Our target was FliT, a flagellar protein from Clostridium, and our binder was a nanobody. The site was a largely helical surface, with a hydrophobic patch bordered by charged and polar side chains.

The target sequence was: MNELLKEYKDTSLSMVEKVKREEDISSFLKKRDSIINEINSLDIDKQIICDEIKALNIIEIEDELEKLIKNNMLNVKKEIKKIKQSREAYKRYADFNGNALIFSTKR

The starting nanobody was: QWQLVESGGGLVQAGGSLRLSCTASGFDLSPFIMGWYRQTAGNEREWVAFITRLGLTDYADSVKGRFTISRDNAKNTVYLQMNSLKPEDTAVYYCAASLLGFLLPSWGQGTPVTVSS

Every structure and every effect on binding here was predicted by computer, and none was measured. Residues were numbered sequentially along each chain, without an antibody numbering scheme.

At the start, the nanobody's CDR3 loop laid L99, L100 and F102 across the hydrophobic patch around target I53. Its CDR2 loop faced a charged stretch that included target D63, E66 and K67.

The first design combined F50N and R53L in CDR2 and was predicted to impair binding. Binder F50 had rested against target A94, while R53 had packed against target I59 and formed a salt bridge with D63. The mutant could not be placed reliably, so its contacts were unknown. Leucine cannot make that salt bridge, a plausible cost, but either mutation could have been responsible.

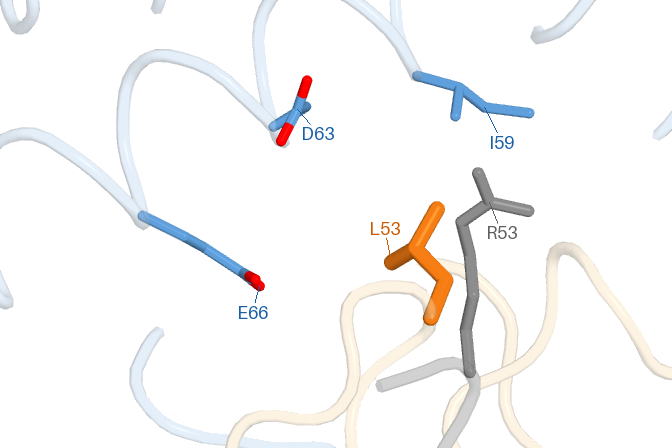
Binder R53L is shown with target I59, D63 and E66, with the old side chain in gray, the new one in orange and target residues in blue. These views use one predicted model apiece and draw its polar contacts as dashes; the text counts only contacts that most of the models share.

With L100H and G101W in CDR3, predicted affinity fell sharply relative to the start. Binder L100 had nestled among target Y8, I53, I58 and E62, while G101 had only grazed the surface. Again, no trustworthy arrangement emerged. A polar histidine may have suited that mostly hydrophobic pocket poorly, or tryptophan may have crowded the loop.

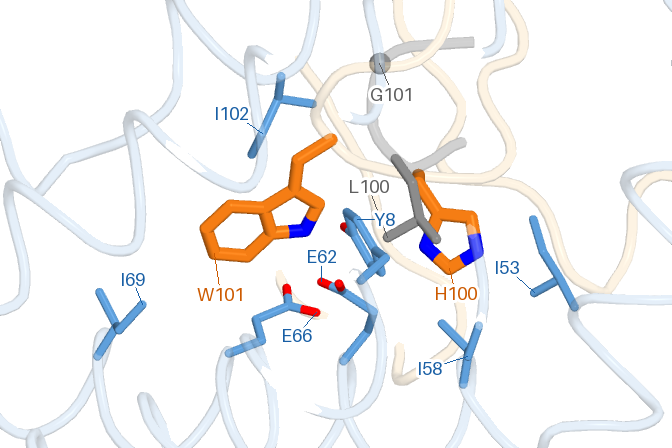
Binder L100H and G101W are shown with target Y8, I53, I58 and E62.

Pairing D58Q in CDR2 with L103Q in CDR3 left predicted binding about the same. Binder position 58 lost a faint contact with target A94, and position 103 traded packing against target S104 for a light touch on K46. Apparently neither original contact contributed much, and the starting design stayed in place.

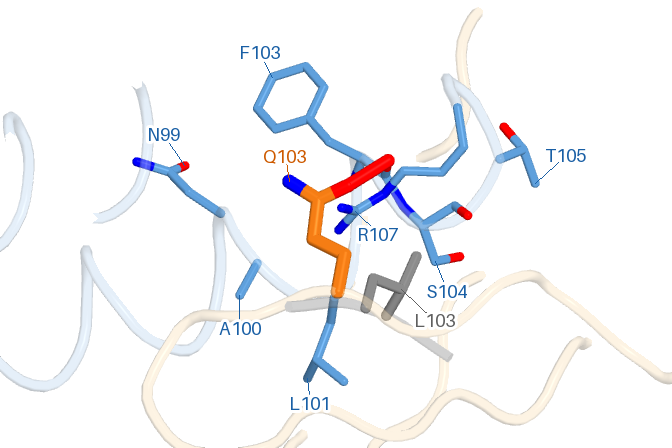
Binder L103Q is shown with target L101, F103, S104 and T105.

The combination of L54Q in CDR2 and L99F in CDR3 was computed to be unfavorable. Binder L54 had lain along target D63, E66 and K67, and binder L99 against target C50, I53 and I59. Even charged side chains have carbon stems that a leucine can cover. Glutamine may have done that less well, or phenylalanine may have been too bulky, but the modelled complex was too uncertain to tell.

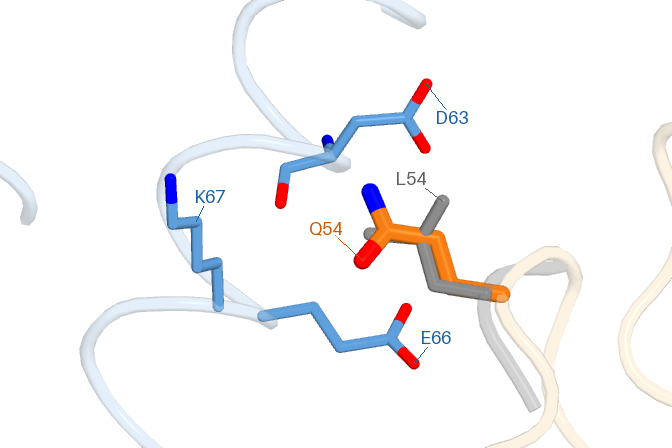
Binder L54Q is shown with target D63, E66 and K67.

On its own, L103N in CDR3 made little difference to predicted affinity. Like glutamine, asparagine gave up target S104 and just brushed K46. The nanobody shifted, losing contacts that included the hydrogen bond from its framework W2 to target Q47, so these too seemed dispensable.

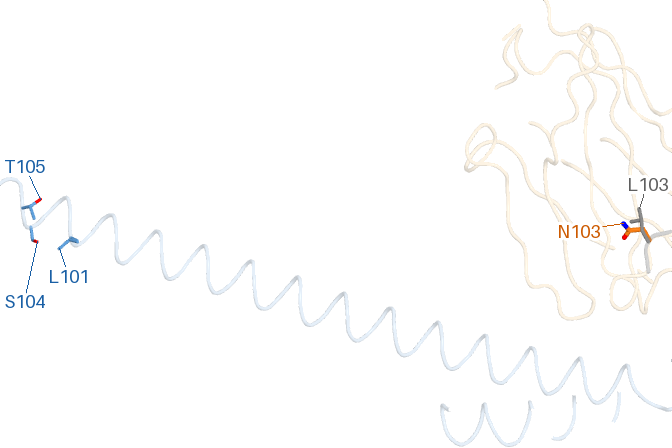
Binder L103N is shown with target L101, S104 and T105.

The design with F50Y in CDR2 and S98I in CDR3 was computed to be roughly neutral. As the nanobody moved, its ring at position 50 went from target A94 to F103, and its residue 98 lost hold of target L101. The rearrangement brought no evident benefit, and the start remained the best design so far.

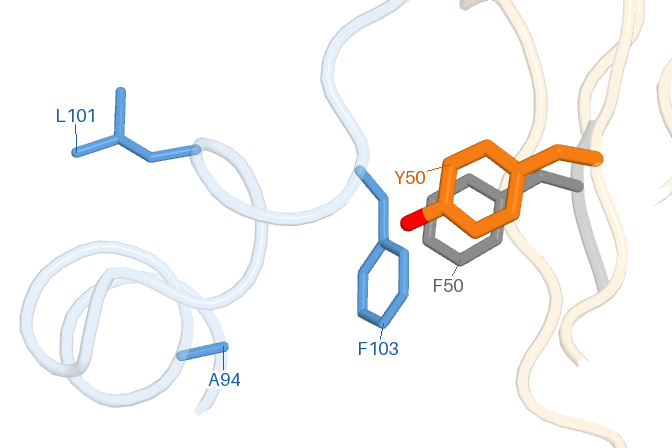
Binder F50Y is shown with target A94, L101 and F103.

Next came L56N in CDR2, which was predicted to improve binding. The leucine had leaned on target E66, Y90 and Y93, whereas the asparagine packed against target E66 and K70 and hydrogen-bonded to both. An amide can donate to a carboxylate and accept from a lysine, which probably outweighed losing the tyrosine contacts and, elsewhere, those with target Q47 and N97. This mutation was carried forward.

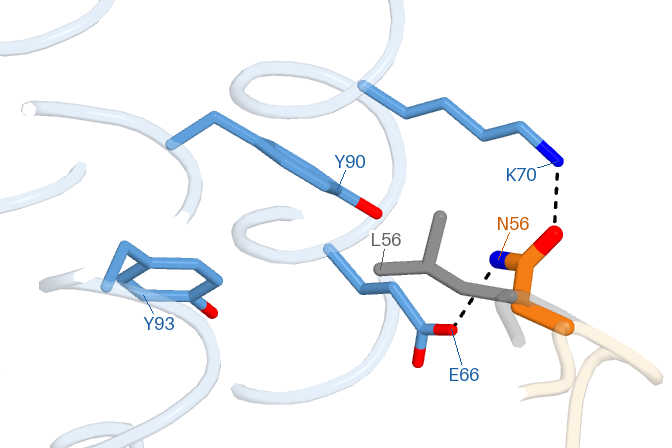
Binder L56N is shown with target E66, K70, Y90 and Y93.

Changing that residue again, with N56S, gave a design predicted to bind more weakly than the asparagine version. Serine kept the hydrogen bonds to target E66 and K70 but no longer packed against them, and the nanobody shifted. The position seemed to reward close contact as well as polarity, so asparagine stayed.

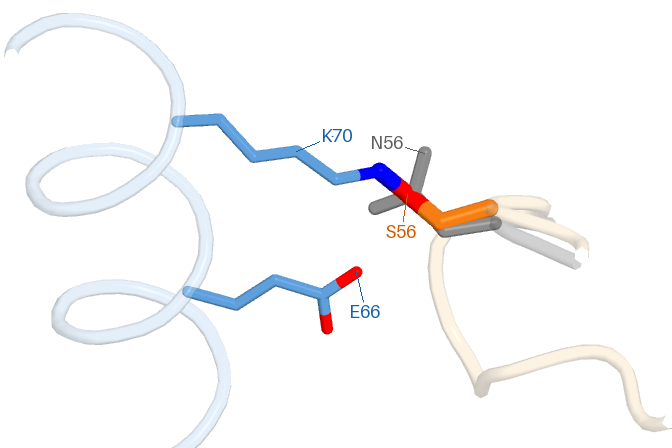
Binder N56S is shown with target E66 and K70.

Together, I33V in CDR1 and L54G in CDR2 were expected to hurt. Valine sat more firmly against target L101 than isoleucine had, but glycine surrendered the leucine's packing along target D63, E66 and K67. Neighboring binder residues T52, R53 and N56 lost packing too. That suggested L54 helped seat the whole loop, although it was never mutated alone.

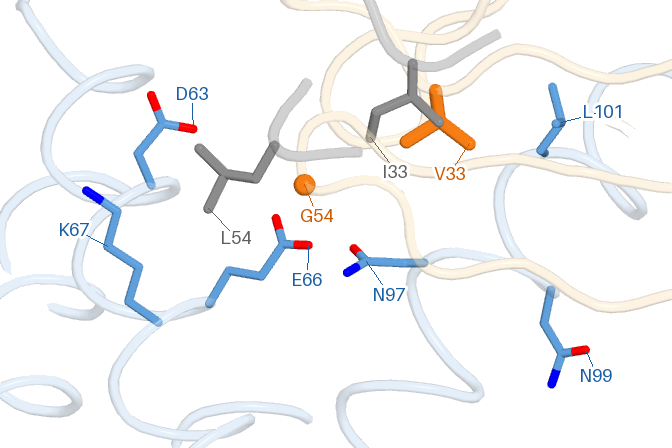
Binder L54G and I33V are shown with target D63, E66, K67 and L101.

With F102W in CDR3, predicted affinity rose. The phenylalanine had sat among target I36, I39, N40, I49 and I53. Tryptophan lay against target I102 and F103 instead, and its backbone hydrogen-bonded to target N40. In the shifted complex, binder L103 took over target I36 and I39, while binder W2 reached target K46. The gain may therefore have come from reseating the loop as much as from the larger ring. F102W joined L56N in the best design so far.

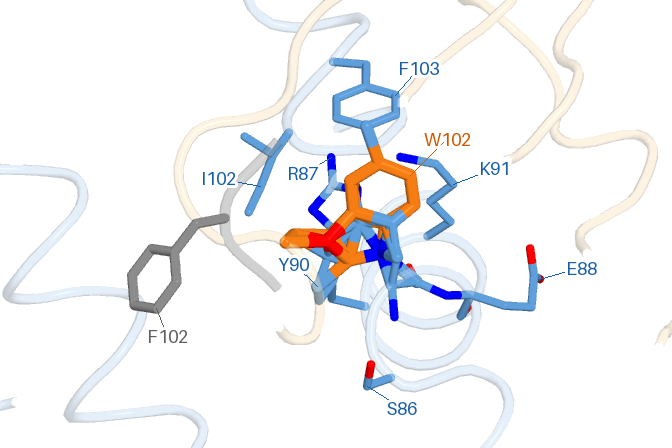
Binder F102W is shown with target Y90, K91, I102 and F103, with the old binder overlaid on the new pose.

On that background, L104Q in CDR3 was predicted to impair binding. The leucine had packed against target N40, K46 and I49, with a backbone hydrogen bond to N40. Glutamine made only a backbone bond to target K46. Binder W102 gained target I49 but lost its bond to N40, and binder L103 left target I36 and I39. In this arrangement, the leucine probably braced the loop, and it was retained.

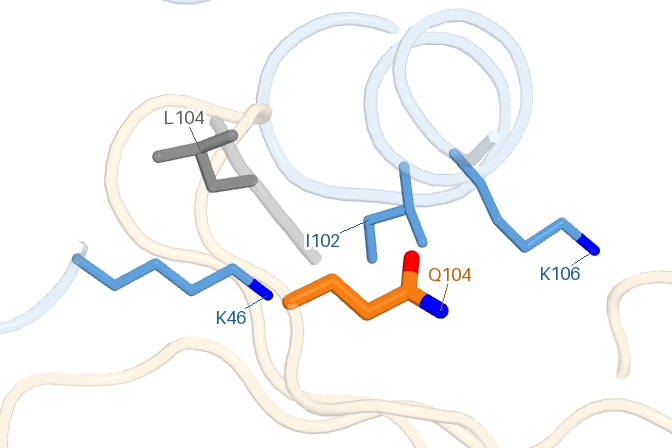
Binder L104Q is shown with target K46, I102 and K106, with the old binder overlaid on the new pose.

The CDR2 mutation F50L left predicted affinity essentially unchanged. By this stage the phenylalanine had no stable partner on the target, and leucine found none either, which likely explained the indifference. The mutation was not kept.

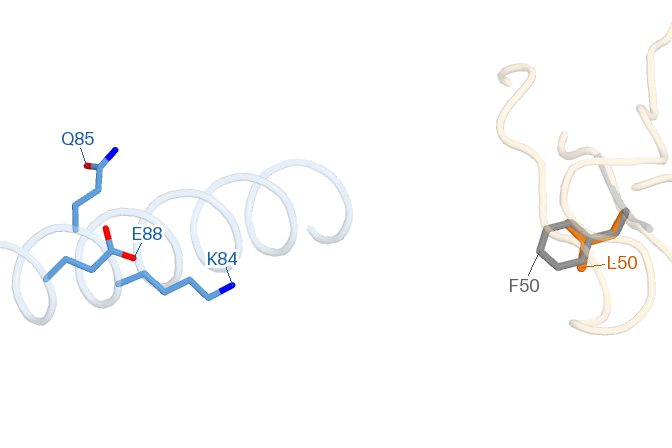
Binder F50L is shown with target K84, Q85 and E88.

A design carrying L99V and W102L, both in CDR3, was predicted to bind more weakly. The shorter valine kept target I53 but lost C50. Binder residue 102 moved from target I102 and F103 to I36 and gave up its backbone bond to N40, while binder L103 came away from target I36 and I39. Either mutation could have unsettled the loop, and both were dropped.

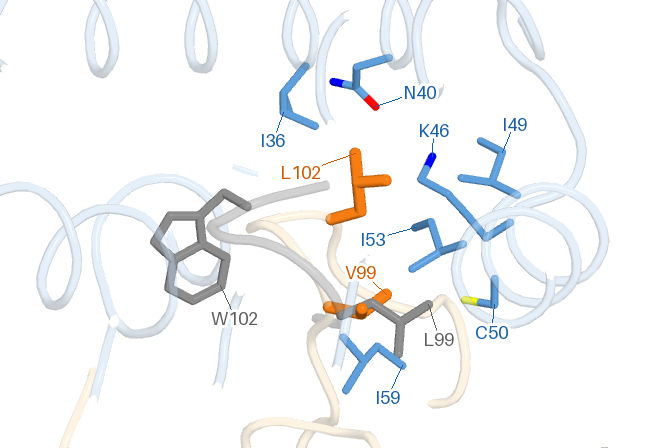
Binder W102L and L99V are shown with target I36, N40, C50 and I53.

The pair P31I in CDR1 and W102G in CDR3 was computed to be favorable. Binder position 31 only skimmed target K54 and I59, before and after. Glycine lost the tryptophan's packing but preserved the backbone bond to target N40, and the nanobody shifted, shedding contacts with target I53 and K46. The contacts did not explain the gain, although they suggested that a large side chain at binder position 102 was unnecessary. Both mutations were carried forward.

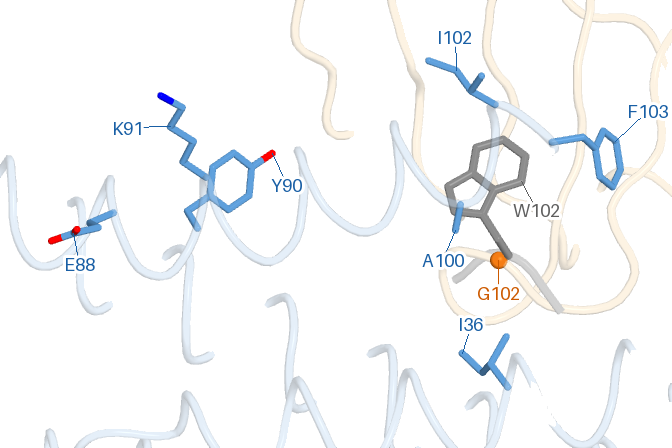
Binder W102G is shown with target I36, A100, I102 and F103.

Adding S98W and G101P in CDR3 was expected to help. Binder residue 98 exchanged packing against target L101 for a glancing contact with F103. Proline took up target L101, where glycine had merely grazed A100. Binder L99 settled against target C50 and I53, and binder W2 regained its hydrogen bond to target Q47, although binder L104 lost packing against target K46 and I49. Proline may have stiffened the loop in a useful shape, but the two effects could not be separated. This became the best design so far.

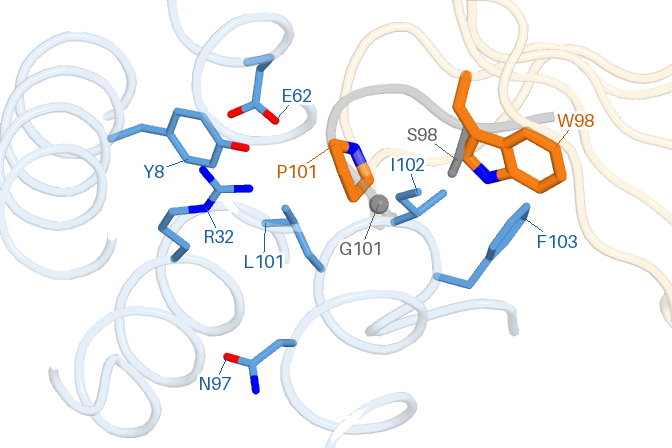
Binder G101P and S98W are shown with target Y8, R32, L101 and F103.

In this new setting, L104Q was computed to be about neutral. Glutamine kept the backbone bond to target N40, while losing the leucine's packing there and its backbone bond to target K46. Why had the same mutation been costly earlier? Probably because the leucine had then also packed against target K46 and I49, and so had more to lose. The mutation was not adopted.

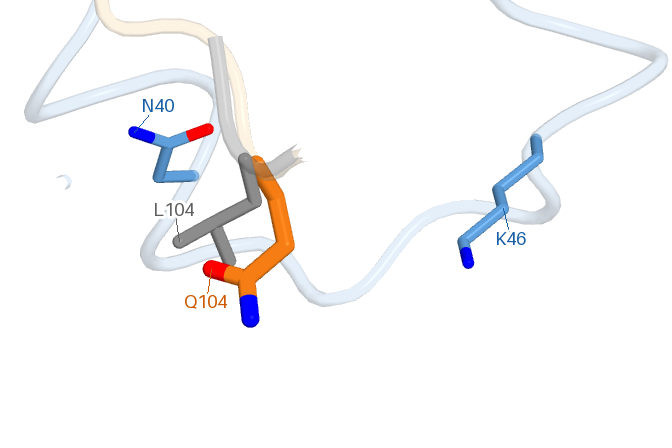
Binder L104Q is shown with target N40 and K46.

The best design overall thus carried P31I, L56N, S98W, G101P and F102G, and it was predicted to bind far more tightly than the start, with a confidently modelled interface.

Its sequence was: QWQLVESGGGLVQAGGSLRLSCTASGFDLSIFIMGWYRQTAGNEREWVAFITRLGNTDYADSVKGRFTISRDNAKNTVYLQMNSLKPEDTAVYYCAAWLLPGLLPSWGQGTPVTVSS

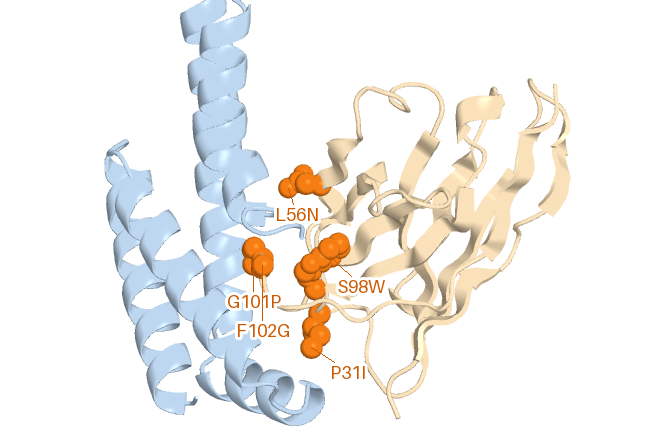
The whole final complex is shown with the target in pale blue, the binder in pale orange and the side chains that differ from the start as orange spheres.

So what did this target want from a binder? Along its charged stretch, the predictions favored a CDR2 that combined polar pairing with close packing. Binder T52 hydrogen-bonded to target E66, R53 formed a salt bridge with target D63, and L54 covered the nearby side-chain stems. The clearest evidence was at binder position 56, where asparagine, bridging target E66 and K70, outperformed both leucine and serine.

On the hydrophobic patch, the predictions favored leucines at binder positions 99 and 100, against target C50, I53, Y8 and I58. They also favored a CDR3 whose backbone could hydrogen-bond to target N40 and K46, with proline and glycine at binder positions 101 and 102 in the best version. Loop placement seemed to matter more there than bulk. Binder position 50 tolerated tyrosine or leucine, position 103 accepted polar residues in the starting arrangement, and position 104 preferred leucine when its side chain was well packed.

The changes to avoid, by these predictions, were removing the charge at binder position 53, replacing the leucines at 54, 99 or 100, and putting tryptophan at 101. Each of those was tested only alongside another mutation, so its individual cost remained an inference.